# Swapping side chains on a nanobody against a Bifidobacterium endonuclease

The target is an endonuclease from Bifidobacterium, or possibly one domain of it: MLDRNWRSRYGELDVVALSPERTVLFVEVKTRRGIRYGVPQEAVTARKQANLRRAGVQWLLAAEHRLSHNGIRFDVISIVVPAGGKPVVRHIREAF

The starting binder is a nanobody, numbered sequentially along its chain: EVQLVESGGGLVQAGGSLRLSCVASGITDDDPFEAWYRQPPGNERDWVATIYDKLGNMADSVKGRFTVSRDNAKNTLYLQMNSLEPEDTATYYCWDLDEMIWGQGTLVTVSS

Modelled complex:
């Protein structure tokens, strides 16, 4: 893991990681607790996607982040914690 | 449809200079994010430079020798390569974050 909760003027990057294949991953972590039936899990909005992409840009522009890599990718990790149950984790690769 | 077309590659002797261009056609944002990557023969693609607005970041291996810039009026990304070395031999690709697309690449060969 390269960074966690990295802040920029466009927002916060939850996780920045480097894959074994040398792809820089910007991961948005969404957690929903199982509180009431029928509450839908919302997708990352177009505005949030644009802000996250701009935050990723700022991360790549920082002088301390001159690492060797072959590209970047934006992923989502969705965590649903049902009441009285085990968390359900989904990793959505190339989410946006 | 947005497309990226690289040009300016070719054969150059060590110590020489070359300027690559990447022209974006189609719809582009007012404030595009773009980057250069390169893939040496028989090796994986690797990051070279990133530019956003007037701010750029360069890989350590090319810092001081390469300069990234953009002409927004022409929707063109440039990579100025000076003091070229044989290890700079690669296919150079431009990449646009907003569209998540790659160009087709332009080959640069640096002879000793």

Every structure and binding effect described here is computed rather than measured.

## Candidate 1: F33I/Y52I/L97D

Binder F33, in CDR1, rests against target V57 and L60. Its Y52, in CDR2, meets target V57 and L61, and its L97, in CDR3, meets target F74. With F33I/Y52I/L97D, the binder is expected to bind far less tightly than the starting design, our first baseline. No reliable complex emerges. Losing aromatic surface or putting a charge against a nonpolar patch could each be responsible.

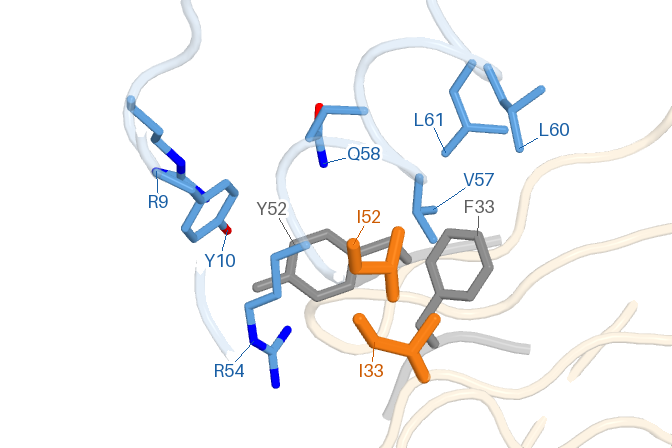
Y52I and F33I near target V57, L60 and L61, with old side chains in gray, new ones in orange and target residues in blue. Dashes in these pictures mark polar contacts in a single prediction; the discussion ignores those that don't recur across predictions.

## Candidate 2: Y52R

Binder Y52 lies against V57 and L61 on a target helix. Predicted affinity after Y52R is essentially unchanged. The arginine keeps its contact with target V57 and hydrogen-bonds to target Y10, but sits near the like charge of target R54. Gain and cost may cancel, and the baseline stays.

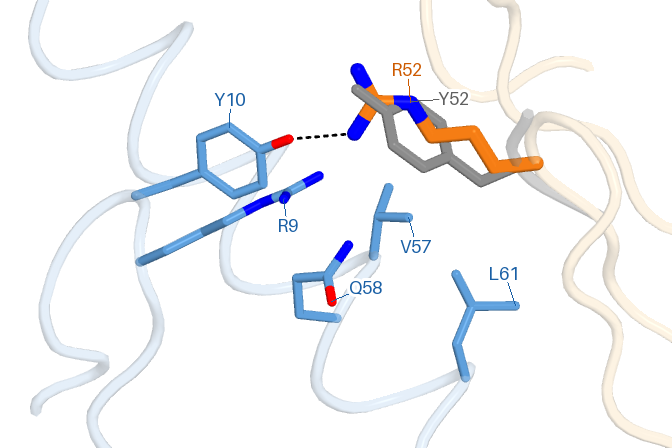
Y52R beside target Y10, V57 and L61.

## Candidate 3: Y52M

Y52M replaces the same tyrosine, which touches target V57 and L61, with a flexible, nonpolar chain. Modelled binding comes out about equal to the baseline's. Methionine retains only target V57, suggesting that the ring is dispensable here. The swap is not kept.

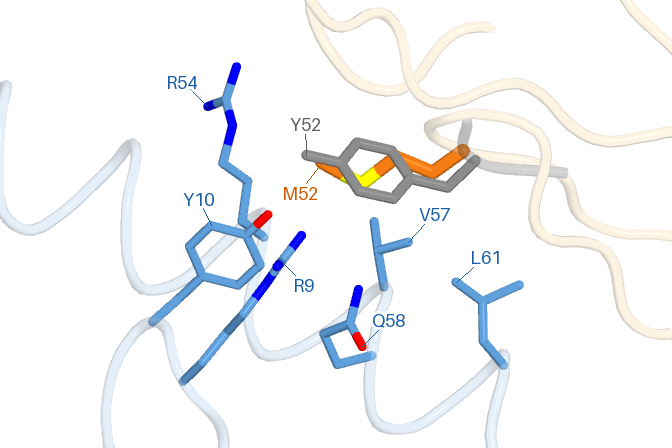
Y52M among target R54, V57 and L61.

## Candidate 4: N57F/W95L

Binder N57, in CDR2, hydrogen-bonds to target R66 and the backbone of target L60 and A62, while leaning on target L61. In CDR3, binder W95 touches target I72. With N57F/W95L, the predicted association seems to deteriorate, and the binder cannot be placed with confidence. Phenylalanine cannot make the amide's hydrogen bonds and leucine offers less surface than tryptophan, so either may be at fault.

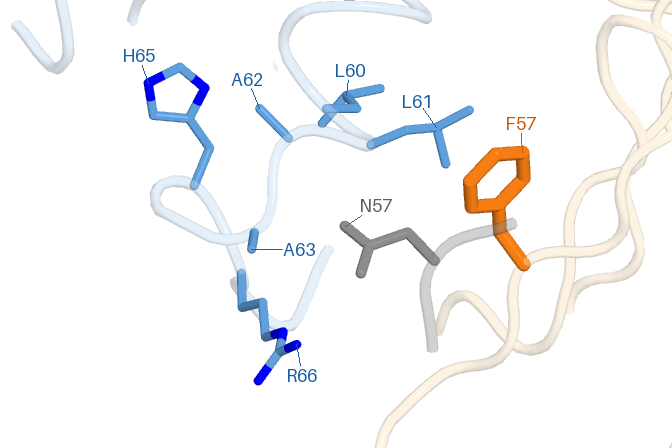
N57F near target L60, A62 and R66.

## Candidate 5: G56T

Binder G56, in CDR2, only grazes target L61. With G56T, the binder is expected to bind just as tightly. Threonine also no more than brushes that leucine, so the added side chain apparently finds little to do. Glycine stays.

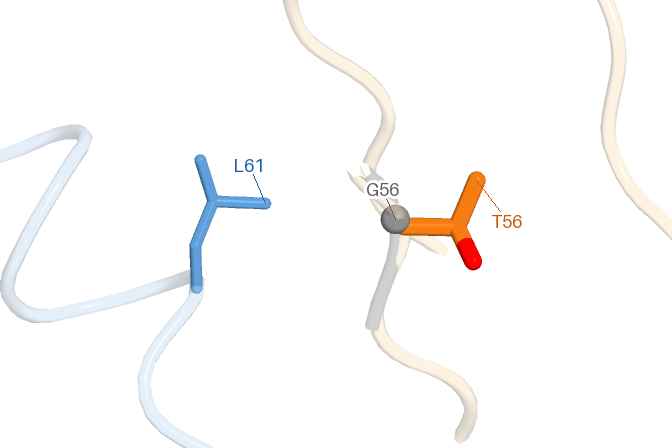
G56T beside target L61.

## Candidate 6: L55R/M58Y/L97F

In CDR2, binder L55 and M58 lightly touch target L61 and R66 respectively, while binder L97 meets target F74. Computed affinity after L55R/M58Y/L97F is about the same.

Binder F97 reaches target V57 and I72, binder Y58 makes a backbone hydrogen bond to target R66, and binder R55 finds no lasting partner. Binder D29 gains a salt bridge to target R54, but binder N57 loses its bonds to the target backbone. These shifts may offset one another, and none of the swaps is kept.

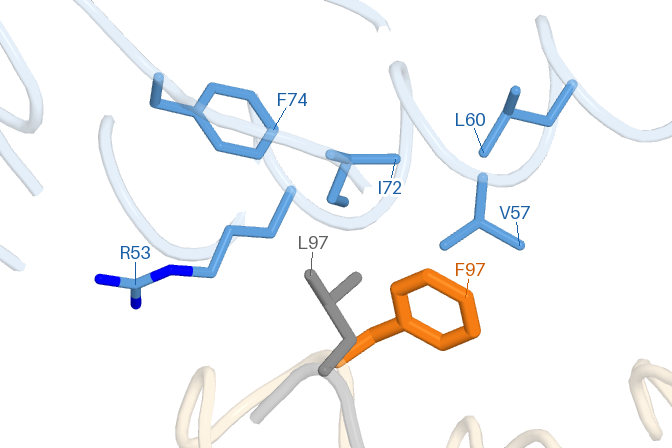
L97F among target V57, I72 and F74.

## Candidate 7: D53E/M100K

Binder D53, in CDR2, has no consistent target contact, and binder M100, in CDR3, skims target R53 and I72. With D53E/M100K, modelled binding comes out stronger than for the baseline, and this candidate takes its place.

The lysine hydrogen-bonds to the backbone of F96, the target's last residue, while the longer glutamate just reaches target Y10. The lysine's bond is the more obvious explanation, although the pairing leaves the credit uncertain.

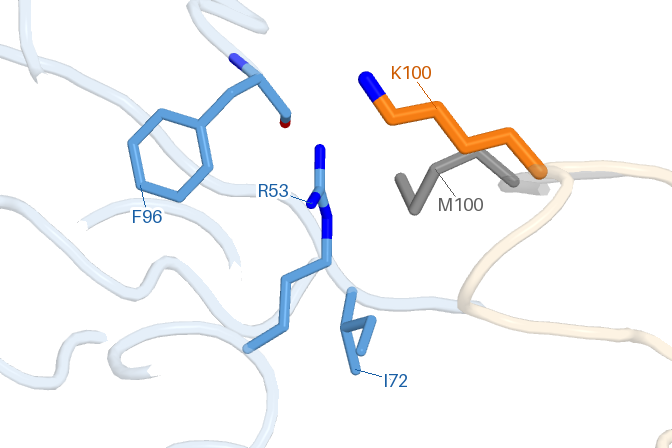
M100K near target R53, I72 and F96.

## Candidate 8: Y52I/K100L

In the new baseline, binder Y52 hydrogen-bonds to target R54 and touches target V57 and L61, and binder K100 bonds to the backbone of target F96. With Y52I/K100L, the predicted association seems to deteriorate sharply, leaving no trustworthy pose. Neither new side chain can hydrogen-bond. Isoleucine's branch near the backbone may also fit poorly, since methionine was tolerated at that position, but both Y52I candidates carry other swaps.

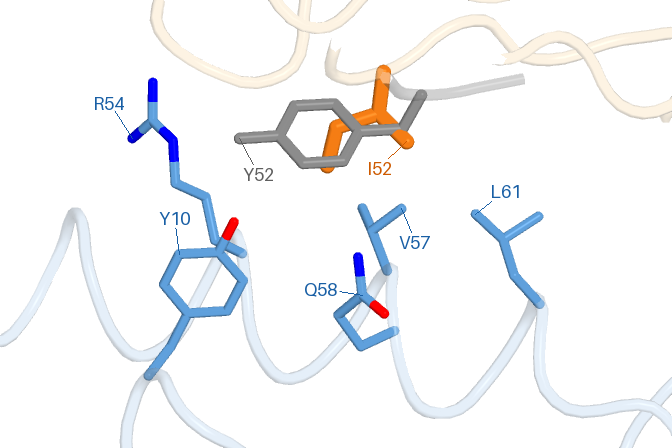
Y52I near target R54, V57 and L61.

## Candidate 9: N57L/L97R

Binder N57 bonds to the backbone of target L60 and A62 and lies against target L61 and R66. Binder L97 now touches target R53 and F74. With N57L/L97R, the binder is expected to bind much less tightly, and its placement becomes uncertain. Leucine resembles asparagine in shape but lacks its polar groups, while arginine would bring positive charge toward target R53. Either could explain the loss.

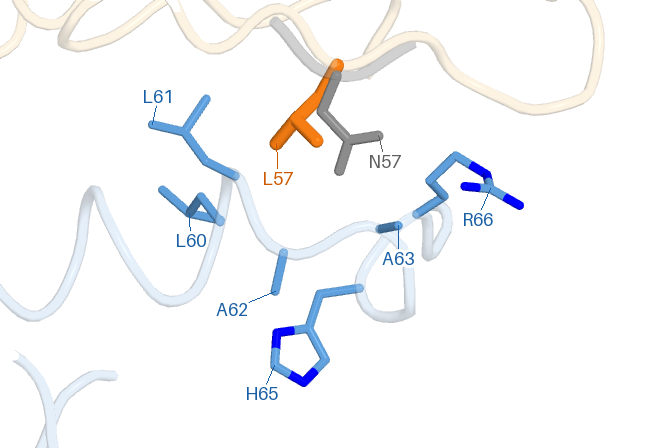
N57L near target L60, A62 and R66, with the variant overlaid on the earlier design's pose.

## Candidate 10: E53D/L55E

Binder E53 brushes target Y10, and binder L55 rests on target L61. Predicted affinity after E53D/L55E is effectively unchanged. The aspartate falls out of contact, and the glutamate still lies against target L61, presumably through its carbon stem. This hints that the lysine mattered more in candidate 7, though L55E could mask a loss. The baseline stays.

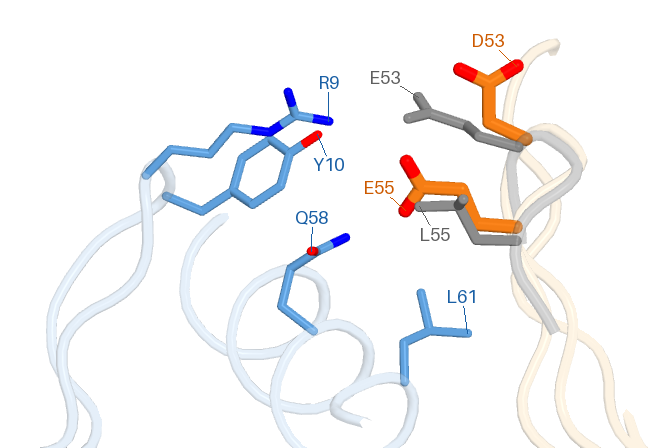
L55E and E53D near target R9, Y10 and L61.

## Candidate 11: F33S/T50L/Y52R

Binder F33 covers target V57 and L60, and binder T50, in CDR2, grazes target L61. Binder Y52 bonds to target R54 and touches target V57 and L61. With F33S/T50L/Y52R, computed binding comes out about equal to the baseline's.

Serine and arginine both retain target V57, with the arginine again close to target R54. The new leucine covers target L60 and L61, perhaps replacing what the rings supplied. Nothing is carried forward.

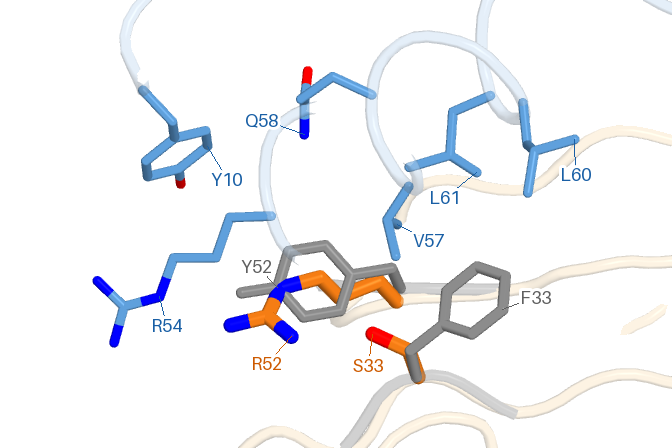
Y52R and F33S near target R54, V57, L60 and L61.

## Candidate 12: F33G/Y52M/L55R

Binder F33 meets target V57 and L60, binder Y52 meets target R54, V57 and L61, and binder L55 meets target L61. With F33G/Y52M/L55R, the predicted association seems to improve, making this the new baseline.

Glycine scarcely reaches target V57, but methionine now nestles among target Y10, R54, V57 and Q58. The arginine hydrogen-bonds to target Q58 while keeping target L61, and binder E53 gains a bond to target Y10. Y52M alone was neutral in the starting design, so the benefit may depend on context, with the removal of both rings perhaps letting CDR2 settle against the helix.

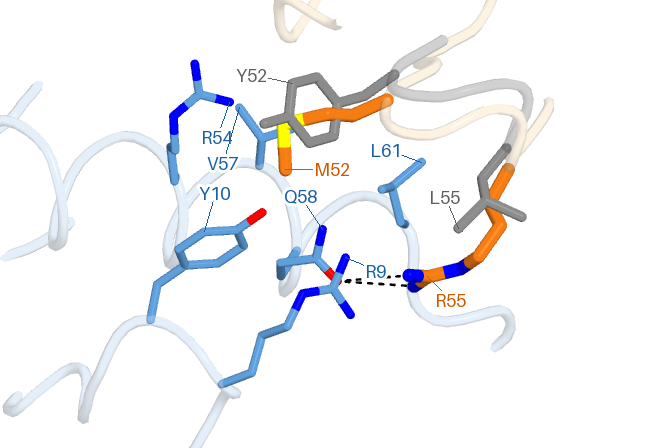
Y52M and L55R among target Y10, R54, V57, Q58 and L61.

## Candidate 13: L97Q

Binder L97 now sits against R53, R54 and V57 of the target helix. With L97Q, the binder is expected to bind far less tightly, and no dependable complex forms in the prediction. This lone swap implicates the position directly. Burying a polar amide against valine and the carbon stems of arginines is probably costly, which also fits the candidates carrying aspartate or arginine here.

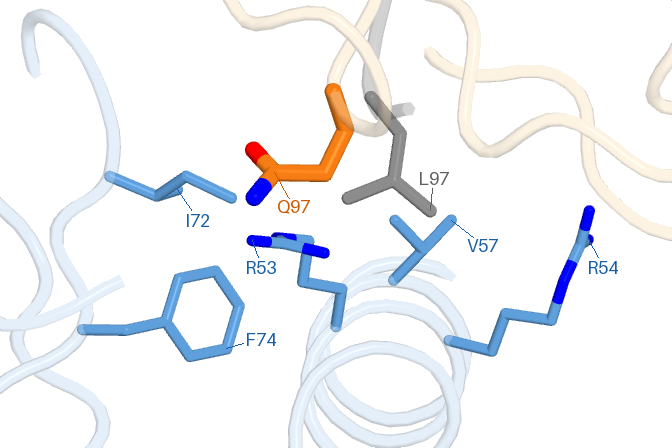
L97Q near target R53, R54 and V57, with the variant superimposed on the earlier design's pose.

## Candidate 14: D31F/N57H

Binder D31, in CDR1, has only glancing contact with target R54, while binder N57 bonds to target R66 and the backbone of target L60 and A62. Modelled affinity after D31F/N57H is greatly reduced.

Phenylalanine settles against target R54, but the salt bridge from binder D29 to that arginine disappears, as does the bond from binder R55 to target Q58. Histidine touches target L61 without reproducing asparagine's bonds. A new salt bridge from binder D60 to target R66 apparently cannot make up for these losses.

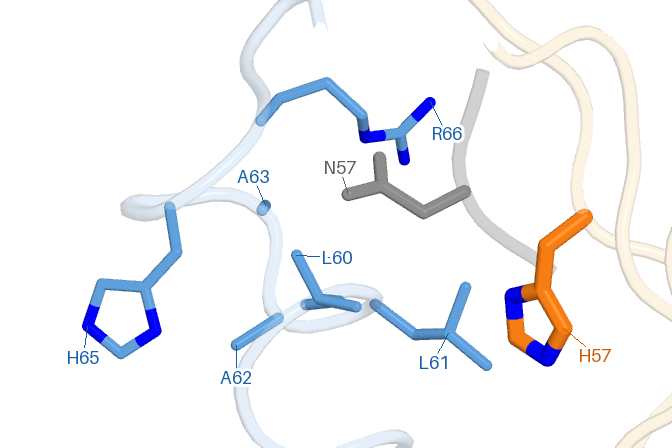
N57H near target L60, L61, A62 and R66.

## Candidate 15: I51E/R55S/L97Q

Binder I51, in CDR2, skims target L61. Binder R55 touches that leucine and bonds to target Q58, and binder L97 lies along target R53, R54 and V57. With I51E/R55S/L97Q, predicted binding comes out much weaker than for the baseline, with no credible pose. L97Q did as much by itself, so we learn little about the other swaps.

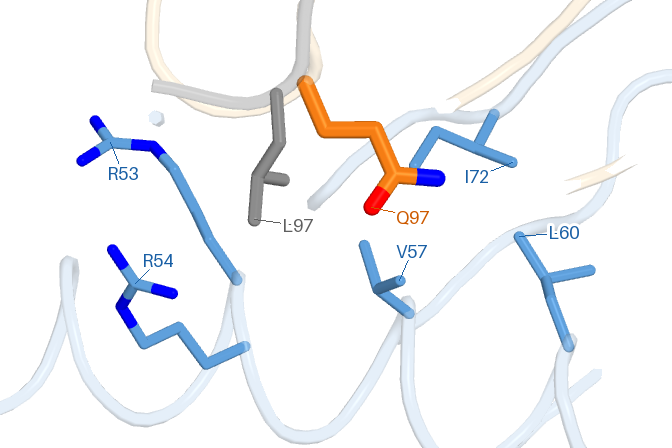
L97Q beside target R53, R54 and V57, with the variant placed in the earlier design's pose.

## Candidate 16: G33M

Binder G33 makes only faint contact with target V57. With G33M, the computed association seems to hold. Methionine reaches target R53, R54 and V57, but binder L97 loses target V57 and binder D98 loses a salt bridge to target R54. CDR1 and CDR3 may be competing for the same surface. The baseline keeps its glycine.

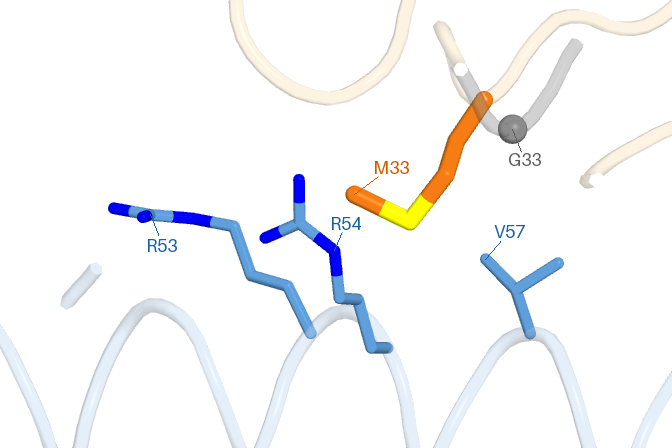
G33M against target R53, R54 and V57.

## Candidate 17: N57V/M58Y

Binder N57 bonds to target L60, A62 and R66, and binder M58 makes a backbone hydrogen bond to target R66. With N57V/M58Y, the binder is expected to bind much less tightly.

Valine keeps only a nonpolar contact with target L61, tyrosine hardly reaches target R66, and binder D60 and K63 also lose that arginine. M58Y was tolerated within candidate 6, so suspicion falls on losing the asparagine.

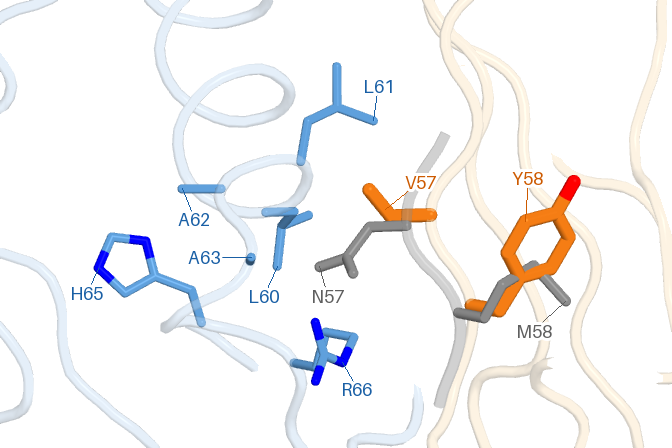
N57V and M58Y near target L60, L61, A62 and R66.

## Candidate 18: M52R

Binder M52 sits among target Y10, R54, V57 and Q58. Predicted affinity after M52R is sharply reduced. The binder adopts a different pose, in which the arginine has no stable partner. Arginine was tolerated here in candidates 2 and 11, so context appears decisive. With binder R55 now nearby and the site fitted more closely, another positive charge beside target R54 may be too much.

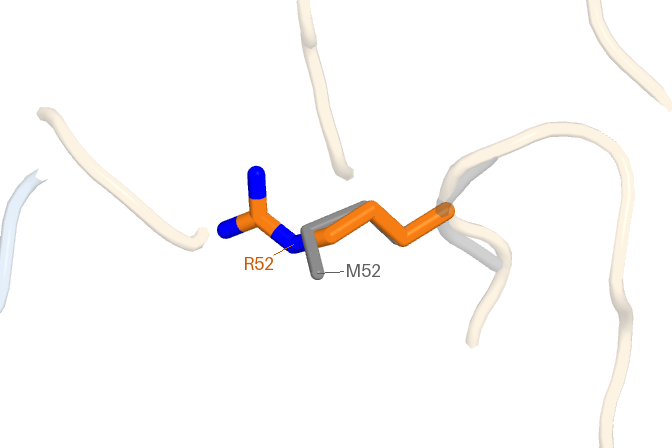
M52R with the old binder overlaid on the new pose, where no target residue is near enough to draw.

## Candidate 19: L97F

Binder L97 contacts target R53, R54 and V57. With L97F, modelled binding comes out stronger than for the baseline, and the swap is kept.

The ring spans target V57, L60 and I72, linking the helix to a strand, although binder W95 loses target I72. The same swap brought no net gain in candidate 6, where it had companions and binder F33 was still present. Glycine at that position may now leave room for the ring.

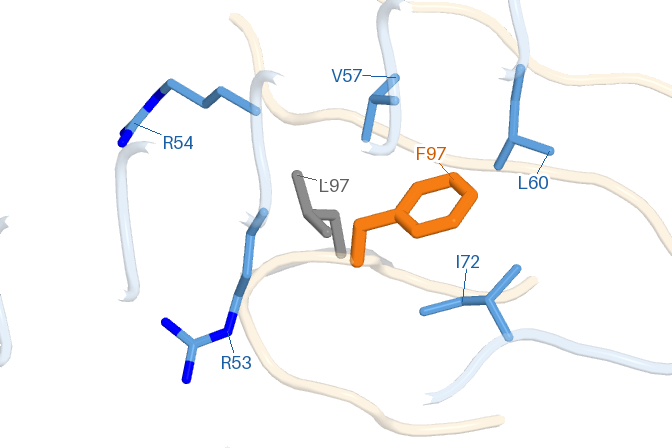
L97F among target R53, R54, V57, L60 and I72.

## What the predictions favor

Candidate 19 is the best design overall. It carries F33G/Y52M/D53E/L55R/L97F/M100K and is predicted, with a confidently modelled interface, to bind far more tightly than the start.

Its sequence is: EVQLVESGGGLVQAGGSLRLSCVASGITDDDPGEAWYRQPPGNERDWVATIMEKRGNMADSVKGRFTVSRDNAKNTLYLQMNSLEPEDTATYYCWDFDEKIWGQGTLVTVSS

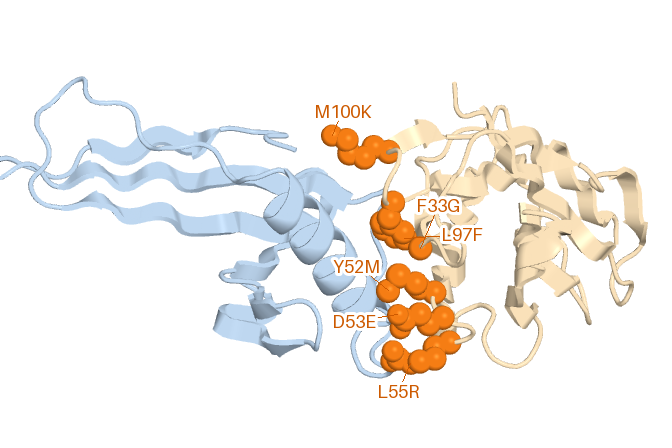
The whole final complex, with the target in pale blue, the binder in pale orange and side chains that differ from the start as orange spheres.

The predictions favor nonpolar cover for the target helix. Binder position 97 does best with phenylalanine over target V57, L60 and I72, and position 52 with a flexible methionine between target Y10 and the helix. Position 33 needs no large side chain.

Around this patch, they favor polar partners. Asparagine at binder position 57 bonds to the target backbone and target R66, and every candidate replacing it fares worse, though always with another swap. In the final model, binder E53 and D29 form salt bridges with target R9 and R54 respectively, binder R55 bonds to target Q58, and binder K100 bonds to the backbone of target F96.

The binder's framework also carries the interface: Y37, R45 and W47 hold the target loop around H69 and N70, while E44 and D46 pair with target R22. These positions were never varied, so their importance is inferred from contacts alone.

The predictions argue against polar or charged side chains at binder position 97, against giving up the asparagine at 57, and against arginine at 52 once its neighbors have been reshaped. Isoleucine at 52 is also suspect.